# Designing an antibody Fv against tubulin-specific chaperone A

The target, tubulin-specific chaperone A from Galdieria: MVAPSRQLEIQNGVVKRTMKDISAYQKEYAQVKEKIQQATQDQPVKQWQKVLEETERMVADSYKRLSEAVETLQKLQTQMETLRGTKEWEQSETLLQDAKQVLLQNAFQV

The starting Fv: VH: EVKLVESGGGLVKPGGSLKLSCTASGIDYNALLMSWVRQIPEKRLEWVASIVTASIIGYPDSVKGRFTISRDNVRNILYLQMSSLRSEDTALYYCARGRSFQYWGQGTLVTVSS VL: DIVMTQAAFSNPVTLGTSASISCRSTKSFTHSNADNYLYWYLQKPGQSPQLLIYQGSIRASGVPDRFSSSGSGTDFTLRISRVEAEDVGVYYCAQSLQNPWTFGGGTKLEIK

Co-folded model of the target and the binder:
């Protein structure tokens, strides 16, 4: 059985890591898209298009995972009101605010 | 096949309230952004509201505090509760699905007039 | 707010030739993956808008390859090769780079 503060810390980590994944996949998507646009005839455009499609799916999946992780973190906060004011609680408030902004400014189809 | 149908539009006086609905079929709602976009006939399109979950919602400043977007994922209905309506809110209101607005309904007309 | 500017009318084109529709933003899209936030829509007479291009250059499902988008920074162009009668309508660009998400004023495609 995991202590409440530890559960909050773990879920904070999930939200934080998922936001980093989104950023990384979006960067990869942009880099591959640029390669395709600048490609010469002898470059592996077909392989890059497959990577682009796979990366697009990973971005969409990561947004879905982030949405679920945000809901889980909010539920934990409701169950753990006695932790209000602790470091873990304050981190969760910041992460929730940041994650909600990320979820709204998503250009990728889910 | 994805299909979106808006309803609830009508004539309302300034300061009044109106609730729009959008029924959706043929899609999985749990991971999808849903939005309201409005258009003055033959004029500019304007984003009005977007929702991912009950706690992940966006509005432009022009409607923030007056409009509330919500969704019922069991019944697959998207809502827009409008209050403190102004003449500049007169428009055809579309619901749209997806972060690229890849699916649109036919729109429901809201007229705000004395 | 980011203002997306379009001319209200395209130069008239003959069926089977090419048309170009321009869009200009008040904020540059050159940083990182900002191009991913540019979109093109077509509204045919009496219809709802339909997505043509998303993430700057990717055609939506069912959109023919005679539609393409190019540009960067503040200047973007939708090109329509081999214009057909069913291409008539108003073309909108849009951005989701920042809140509020905004649309251009629309460009009506005219055929001679």
């Amino acid at each position: 059985m995991v202590a409440p503060s530890r559960q909050l810390e773990i879920q904070n980590g999930v939200v934080k890591r998922t936001m980093k994944d989104i950023s990384a996949y979006q960067k990869e998507y942009a880099q591959v898209k640029e390669k395709i646009q600048q490609a010469t005839q002898d470059q592996p455009v077909k392989q890059w298009q497959k990577v682009l499609e796979e990366t697009e799916r990973m971005v969409a999946d990561s947004y879905k995972r982030l949405s679920e992780a945000v809901e889980t973190l909010q539920k934990l906060q409701t169950q753990m009101e006695t932790l209000r004011g602790t470091k873990e609680w304050e981190q969760s408030e910041t992460l929730l605010q940041d994650a909600k902004q990320v979820l709204l400014q998503n250009a990728f189809q889910v | 096949e994805v299909k979106l149908v808006e309803s609830g539009g009508g004539l309302v006086k300034p300061g009044g309230s109106l609730k729009l609905s959008c029924t959706a079929s043929g899609i999985d709602y749990n991971a999808l952004l849903m939005s309201w976009v409005r258009q003055i006939p033959e004029k500019r399109l304007e984003w009005v509201a977007s929702i991912v979950t009950a706690s992940i919602i966006g509005y432009p400043d022009s409607v923030k505090g007056r409009f509330t977007i919500s969704r019922d994922n069991v019944r697959n209905i998207l809502y827009l509760q409008m209050s403190s309506l102004r003449s500049e809110d007169t428009a055809l209101y579309y619901c749209a699905r997806g972060r690229s607005f890849q699916y649109w309904g036919q729109g429901t007309l809201v007229t705000v007039s004395s | 707010d980011i203002v997306m500017t379009q001319a209200a009318f395209s130069n008239p084109v003959t069926l089977g030739t090419s048309a170009s529709i321009s869009c200009r933003s008040t904020k540059s899209f050159t940083h990182s993956n900002a191009d991913n936030y540019l979109y093109w829509y077509l509204q045919k007479p009496g219809q709802s808008p339909q997505l043509l291009i998303y993430q700057g250059s990717i055609r939506a499902s069912g959109v023919p390859d005679r539609f393409s988008s190019s540009g960067s920074g503040t200047d973007f162009t939708l090109r329509i090769s081999r214009v057909e009668a069913e291409d008539v309508g108003v073309y909108y660009c849009a951005q989701s780079l920042q809140n509020p998400w905004t649309f251009g004023g629309g460009t009506k495609l005219e055929i001679k």

The site combines helical surfaces, including Y29, E56, Q74 and K100 to L104, with a terminal loop running from Q105 to V110. Binder residues are marked HC (heavy chain) or LC (light chain), and unmarked residues are the target's. Numbering is sequential along each chain. Every structure and outcome here is computed, and none is measured. Each variant is compared with the template, the best design so far.

## 1. HC I56W

Carrying HC I56W, the complex is predicted to be less stable than the template. The CDR-H2 isoleucine rests against K100, L103 and L104, whereas the variant cannot be placed reliably. Tryptophan may be too bulky for this helical patch.

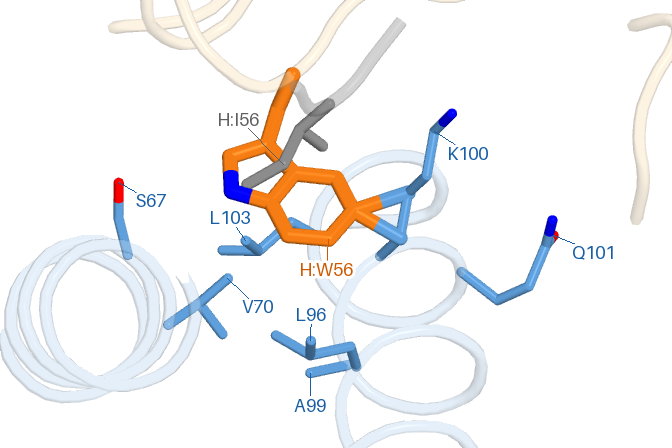
HC I56W near V70, K100 and L103, with the old side chain gray, the new one orange and target residues blue. Dashes in these pictures mark polar contacts in a single prediction; the discussion ignores those that don't recur across predictions.

## 2. HC S55K + HC I56R + LC S96L

Versus the template, HC S55K + HC I56R + LC S96L is predicted to bind worse. Originally, HC S55 hydrogen-bonds to Q74 and LC S96, in CDR-L3, grazes A107. The new pose is uncertain. Two positive charges near K100 could be unfavorable, but no substitution is isolated.

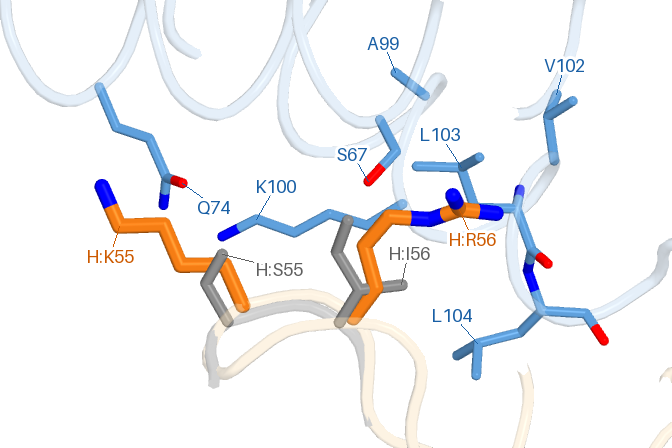
HC S55K + HC I56R overlaid on the template's pose, near Q74, K100 and L104.

## 3. HC L33V + HC I56F + LC N36R

Computed scoring places HC L33V + HC I56F + LC N36R below the template. HC L33 lightly contacts L103 and L104, and LC N36 brushes K33, A107 and F108. No dependable pose emerges for the variant. Phenylalanine may repeat tryptophan's crowding, though the other substitutions could contribute.

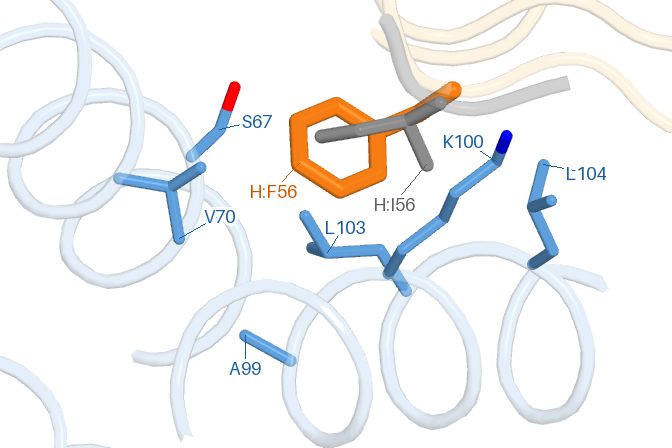
HC I56F near V70, L103 and L104.

## 4. HC S55Q + HC G58R + LC G56P

The binder is changed by HC S55Q + HC G58R + LC G56P, and binding is predicted to suffer. The serine bonds to Q74, while HC G58 skims L104 and LC G56 skims K33. Replacing glycines can strain loops, but an unresolved pose leaves the cause open.

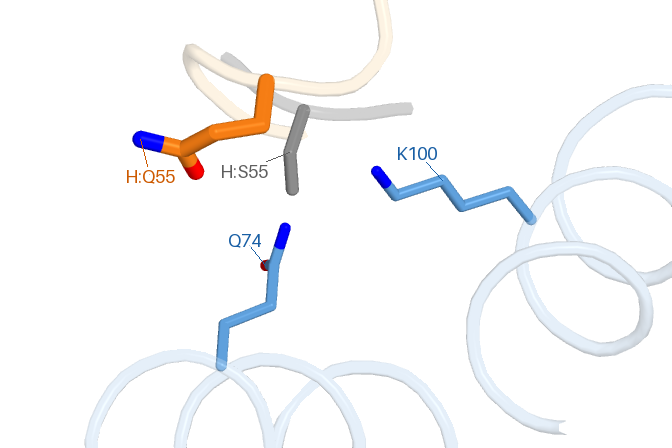
HC S55Q near Q74 and K100.

## 5. HC A31G

With HC A31G, the modelled complex appears about as stable as the template. This CDR-H1 alanine has no consistent contact, and glycine only grazes Q109, while LC Q55 stops packing against Y29. The methyl group seems dispensable, and the template stays.

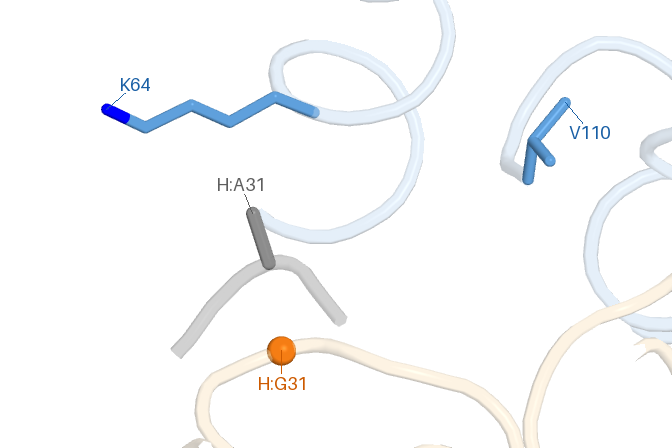
HC A31G near K64 and V110.

## 6. HC R99K

HC R99K is expected to bind worse than the template. The CDR-H3 arginine lies against N106 and F108, and the lysine variant has no trustworthy pose. Both are positive, so arginine's flat, multiply hydrogen-bonding guanidinium group probably matters beyond its charge.

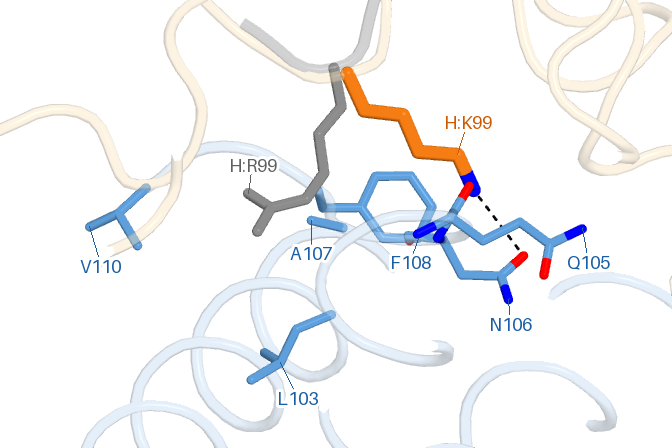
HC R99K near N106, A107 and F108.

## 7. LC D35I

The prediction ranks LC D35I above the template. In CDR-L1, aspartate only brushes K33, whereas isoleucine packs against Q26. LC Y39 gains contact with N106, although LC Q55 loses its links to Y29 and K33. A nonpolar side chain plausibly covers this helix face better than a carboxylate. This variant becomes the template.

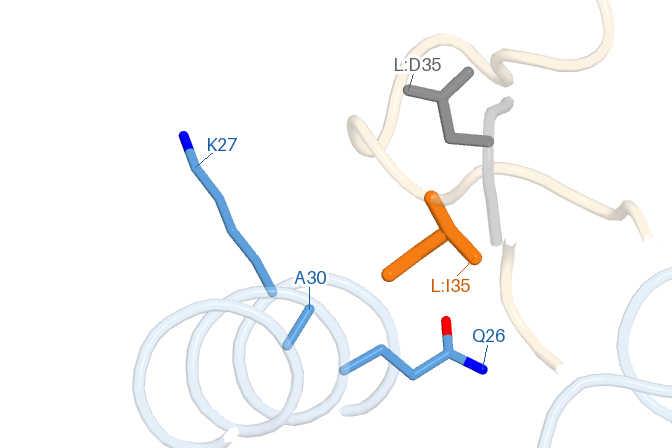
LC D35I near Q26, K27 and A30, with the earlier binder overlaid on the variant's pose.

## 8. HC Q102H + LC Y37F + LC Q55N

Introducing HC Q102H + LC Y37F + LC Q55N greatly impairs predicted binding. All three original residues hold the terminal loop: HC Q102 meets Q109, LC Y37 hydrogen-bonds to Q105, and LC Q55 bonds to the A107 backbone. Removing a hydroxyl and shortening an amide could break both bonds, but the variant's placement is too uncertain to tell.

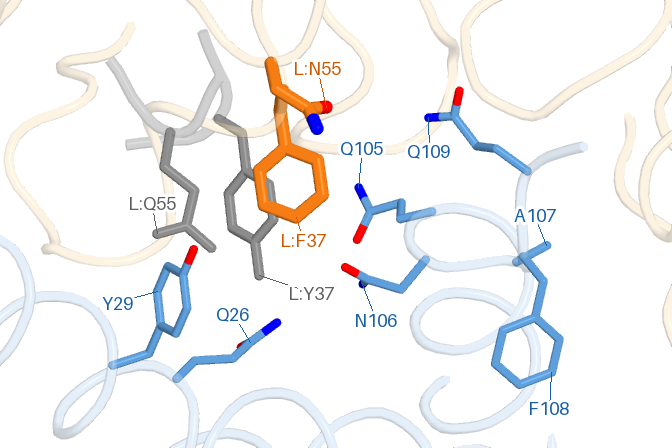
LC Y37F + LC Q55N near Q105, A107 and F108.

## 9. LC S96Q

Carrying LC S96Q, the complex has about the template's computed stability. Serine hydrogen-bonds with Q105 and N106, while glutamine merely skims them, and the bond from LC Y37 to Q105 disappears. These losses do not explain the level outcome. Serine stays.

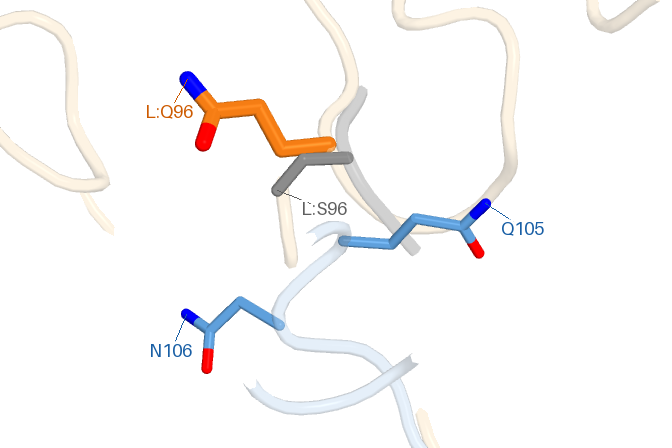
LC S96Q near Q105 and N106.

## 10. LC Q55V

Versus the template, LC Q55V is predicted to bind better. The CDR-L2 glutamine contacts F108 and bonds to the A107 backbone. Valine instead nestles against both Y29 and F108, its backbone bonding to K33. HC R99 reaches A107 and LC N99 reaches Q105, while LC Y37 releases both. A compact hydrophobic group likely suits the two aromatic rings, and it is carried forward.

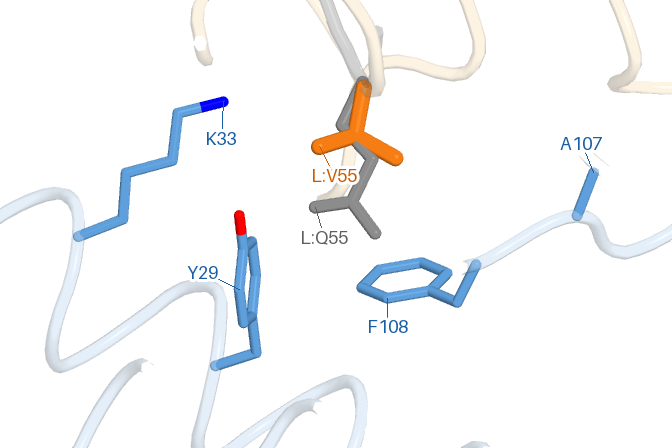
LC Q55V near Y29, K33 and F108, with the earlier binder overlaid on the variant's pose.

## 11. LC S96V

Computed scoring puts LC S96V below the template. Serine now touches Q105 and A107 only lightly, and valine keeps no lasting contact. Since glutamine is tolerated, polarity may matter more than size beside this amide-rich stretch.

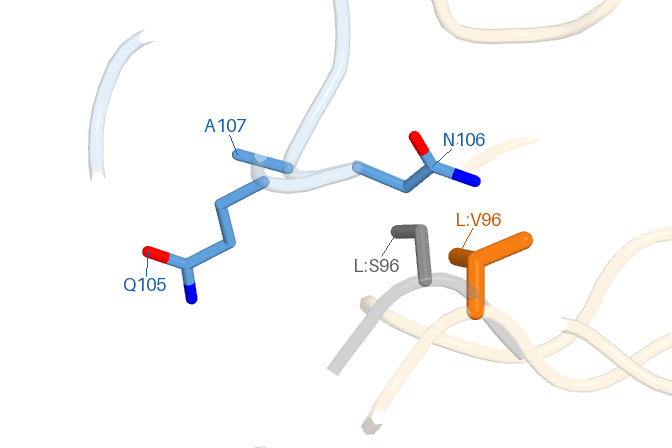
LC S96V near Q105, N106 and A107.

## 12. HC F101Y

The binder is changed by HC F101Y, which enhances predicted binding. The CDR-H3 phenylalanine has no stable contact, but tyrosine settles against N106, as does HC L33. HC R99 trades contacts with Y63, L103 and A107 for a salt bridge to E56 and a backbone bond to Q109. The added hydroxyl may suit the polar surroundings and help reseat the loop. This is the new template.

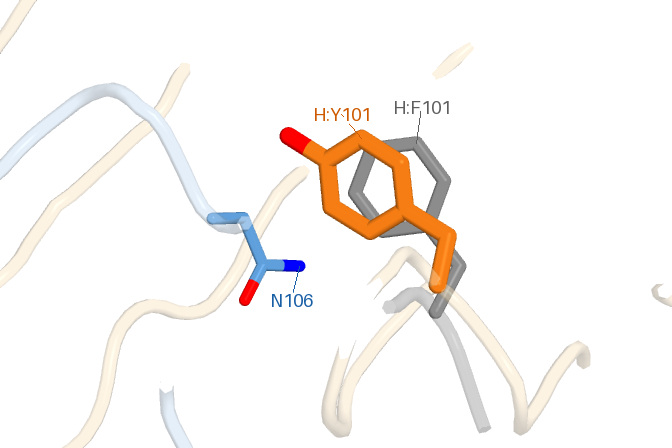
HC F101Y near N106.

## 13. LC W101Y

With LC W101Y, the modelled complex seems roughly as stable as the template. The CDR-L3 tryptophan grazes N106, while tyrosine lies against L104 and bonds to its backbone. HC S55 gains a bond to K100, but CDR-H3 loses contacts with N106, F108 and Q109. Gains and losses apparently cancel, and tryptophan stays.

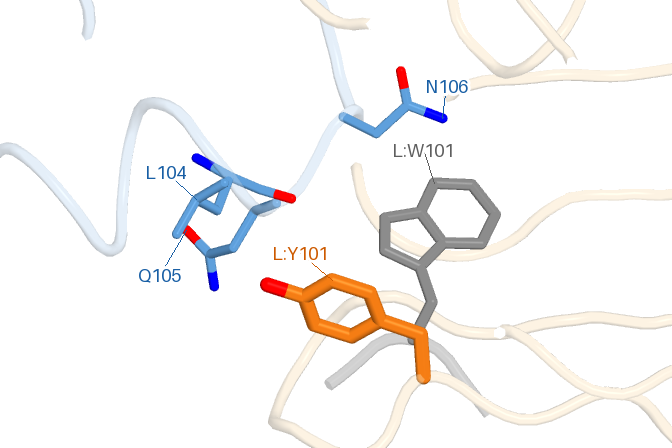
LC W101Y near L104, Q105 and N106.

## 14. HC L33Q + HC T53P + LC Y37A

HC L33Q + HC T53P + LC Y37A is expected to bind far worse than the template. At HC 33, packing against L104, N106 and Q109 dwindles to a touch on L103. Proline lacks the hydroxyl of HC T53, and the bond to E71 goes. Alanine loses the contacts of LC Y37 with Q26 and A107. The pose shifts, and new contacts elsewhere apparently cannot offset three weakened anchors, whose individual shares are unknown.

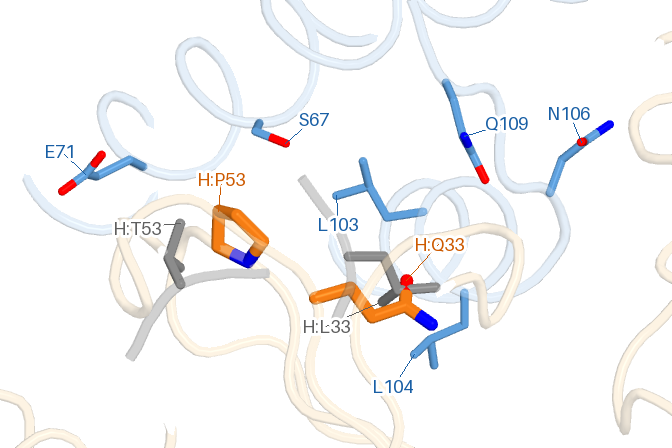
HC L33Q + HC T53P near E71, L104 and N106.

## 15. HC A54P + HC I56V + LC N36T

The prediction places HC A54P + HC I56V + LC N36T above the template. HC I56, by now against S67, V70 and L103, gives way to a valine against K100, L103 and L104. HC 54 makes no steady contact either way, and LC T36 adds a faint one with K33. Backbone bonds form from HC L32 to V110 and HC S55 to K100, while others, including HC S55 to Q74, are lost. Proline may stiffen CDR-H2 and valine may fit more easily, but credit cannot be divided. All three enter the template.

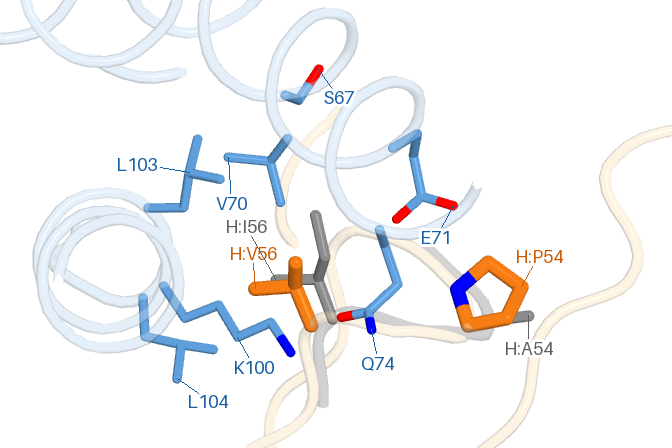
HC A54P + HC I56V near K100, L103 and L104.

## 16. LC S96T

Introducing LC S96T has no net effect on predicted binding. Serine brushes Q105 and N106, and threonine only Q105. Threonine resembles valine in shape but keeps a hydroxyl, supporting a preference for polarity here. The template is unchanged.

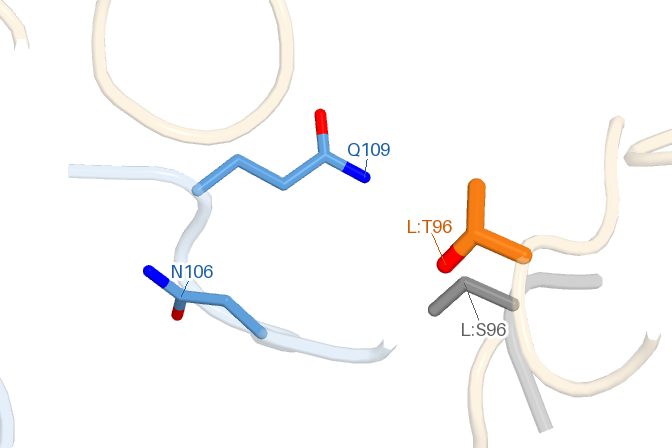
LC S96T near N106 and Q109.

## What this target wants

The best design is variant 15, carrying HC A54P + HC I56V + HC F101Y + LC D35I + LC N36T + LC Q55V. It has a confidently modelled interface and is predicted to bind far better than the starting Fv.

Its sequence: VH: EVKLVESGGGLVKPGGSLKLSCTASGIDYNALLMSWVRQIPEKRLEWVASIVTPSVIGYPDSVKGRFTISRDNVRNILYLQMSSLRSEDTALYYCARGRSYQYWGQGTLVTVSS VL: DIVMTQAAFSNPVTLGTSASISCRSTKSFTHSNAITYLYWYLQKPGQSPQLLIYVGSIRASGVPDRFSSSGSGTDFTLRISRVEAEDVGVYYCAQSLQNPWTFGGGTKLEIK

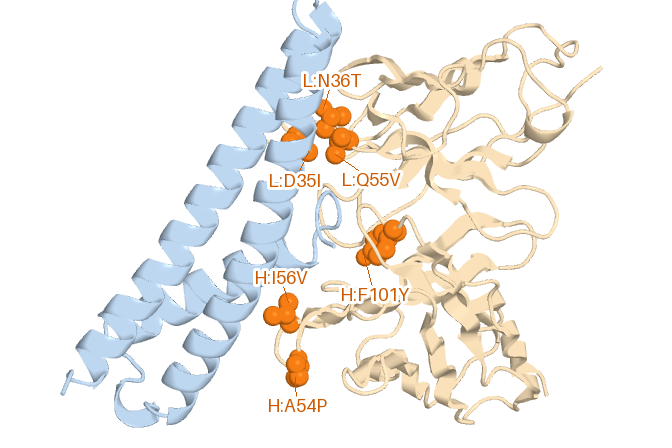
The final complex, with the target pale blue, the binder pale orange and changed side chains as orange spheres.

The predictions favor branched hydrophobic residues at LC 35 and LC 55, against Y29 and F108, and a compact one at HC 56, against K100, L103 and L104. They favor arginine at HC 99, pairing with E56, and tyrosine at HC 101, against N106. In the final model, HC L32, HC L33, LC Y37 and LC Y39 also hold the terminal loop, while HC T53 and HC S55 hydrogen-bond to E71 and LC Y54 to E56.

The same predictions argue for keeping LC 96 polar, and against bulk at HC 56, lysine at HC 99 and replacing several anchoring side chains at once.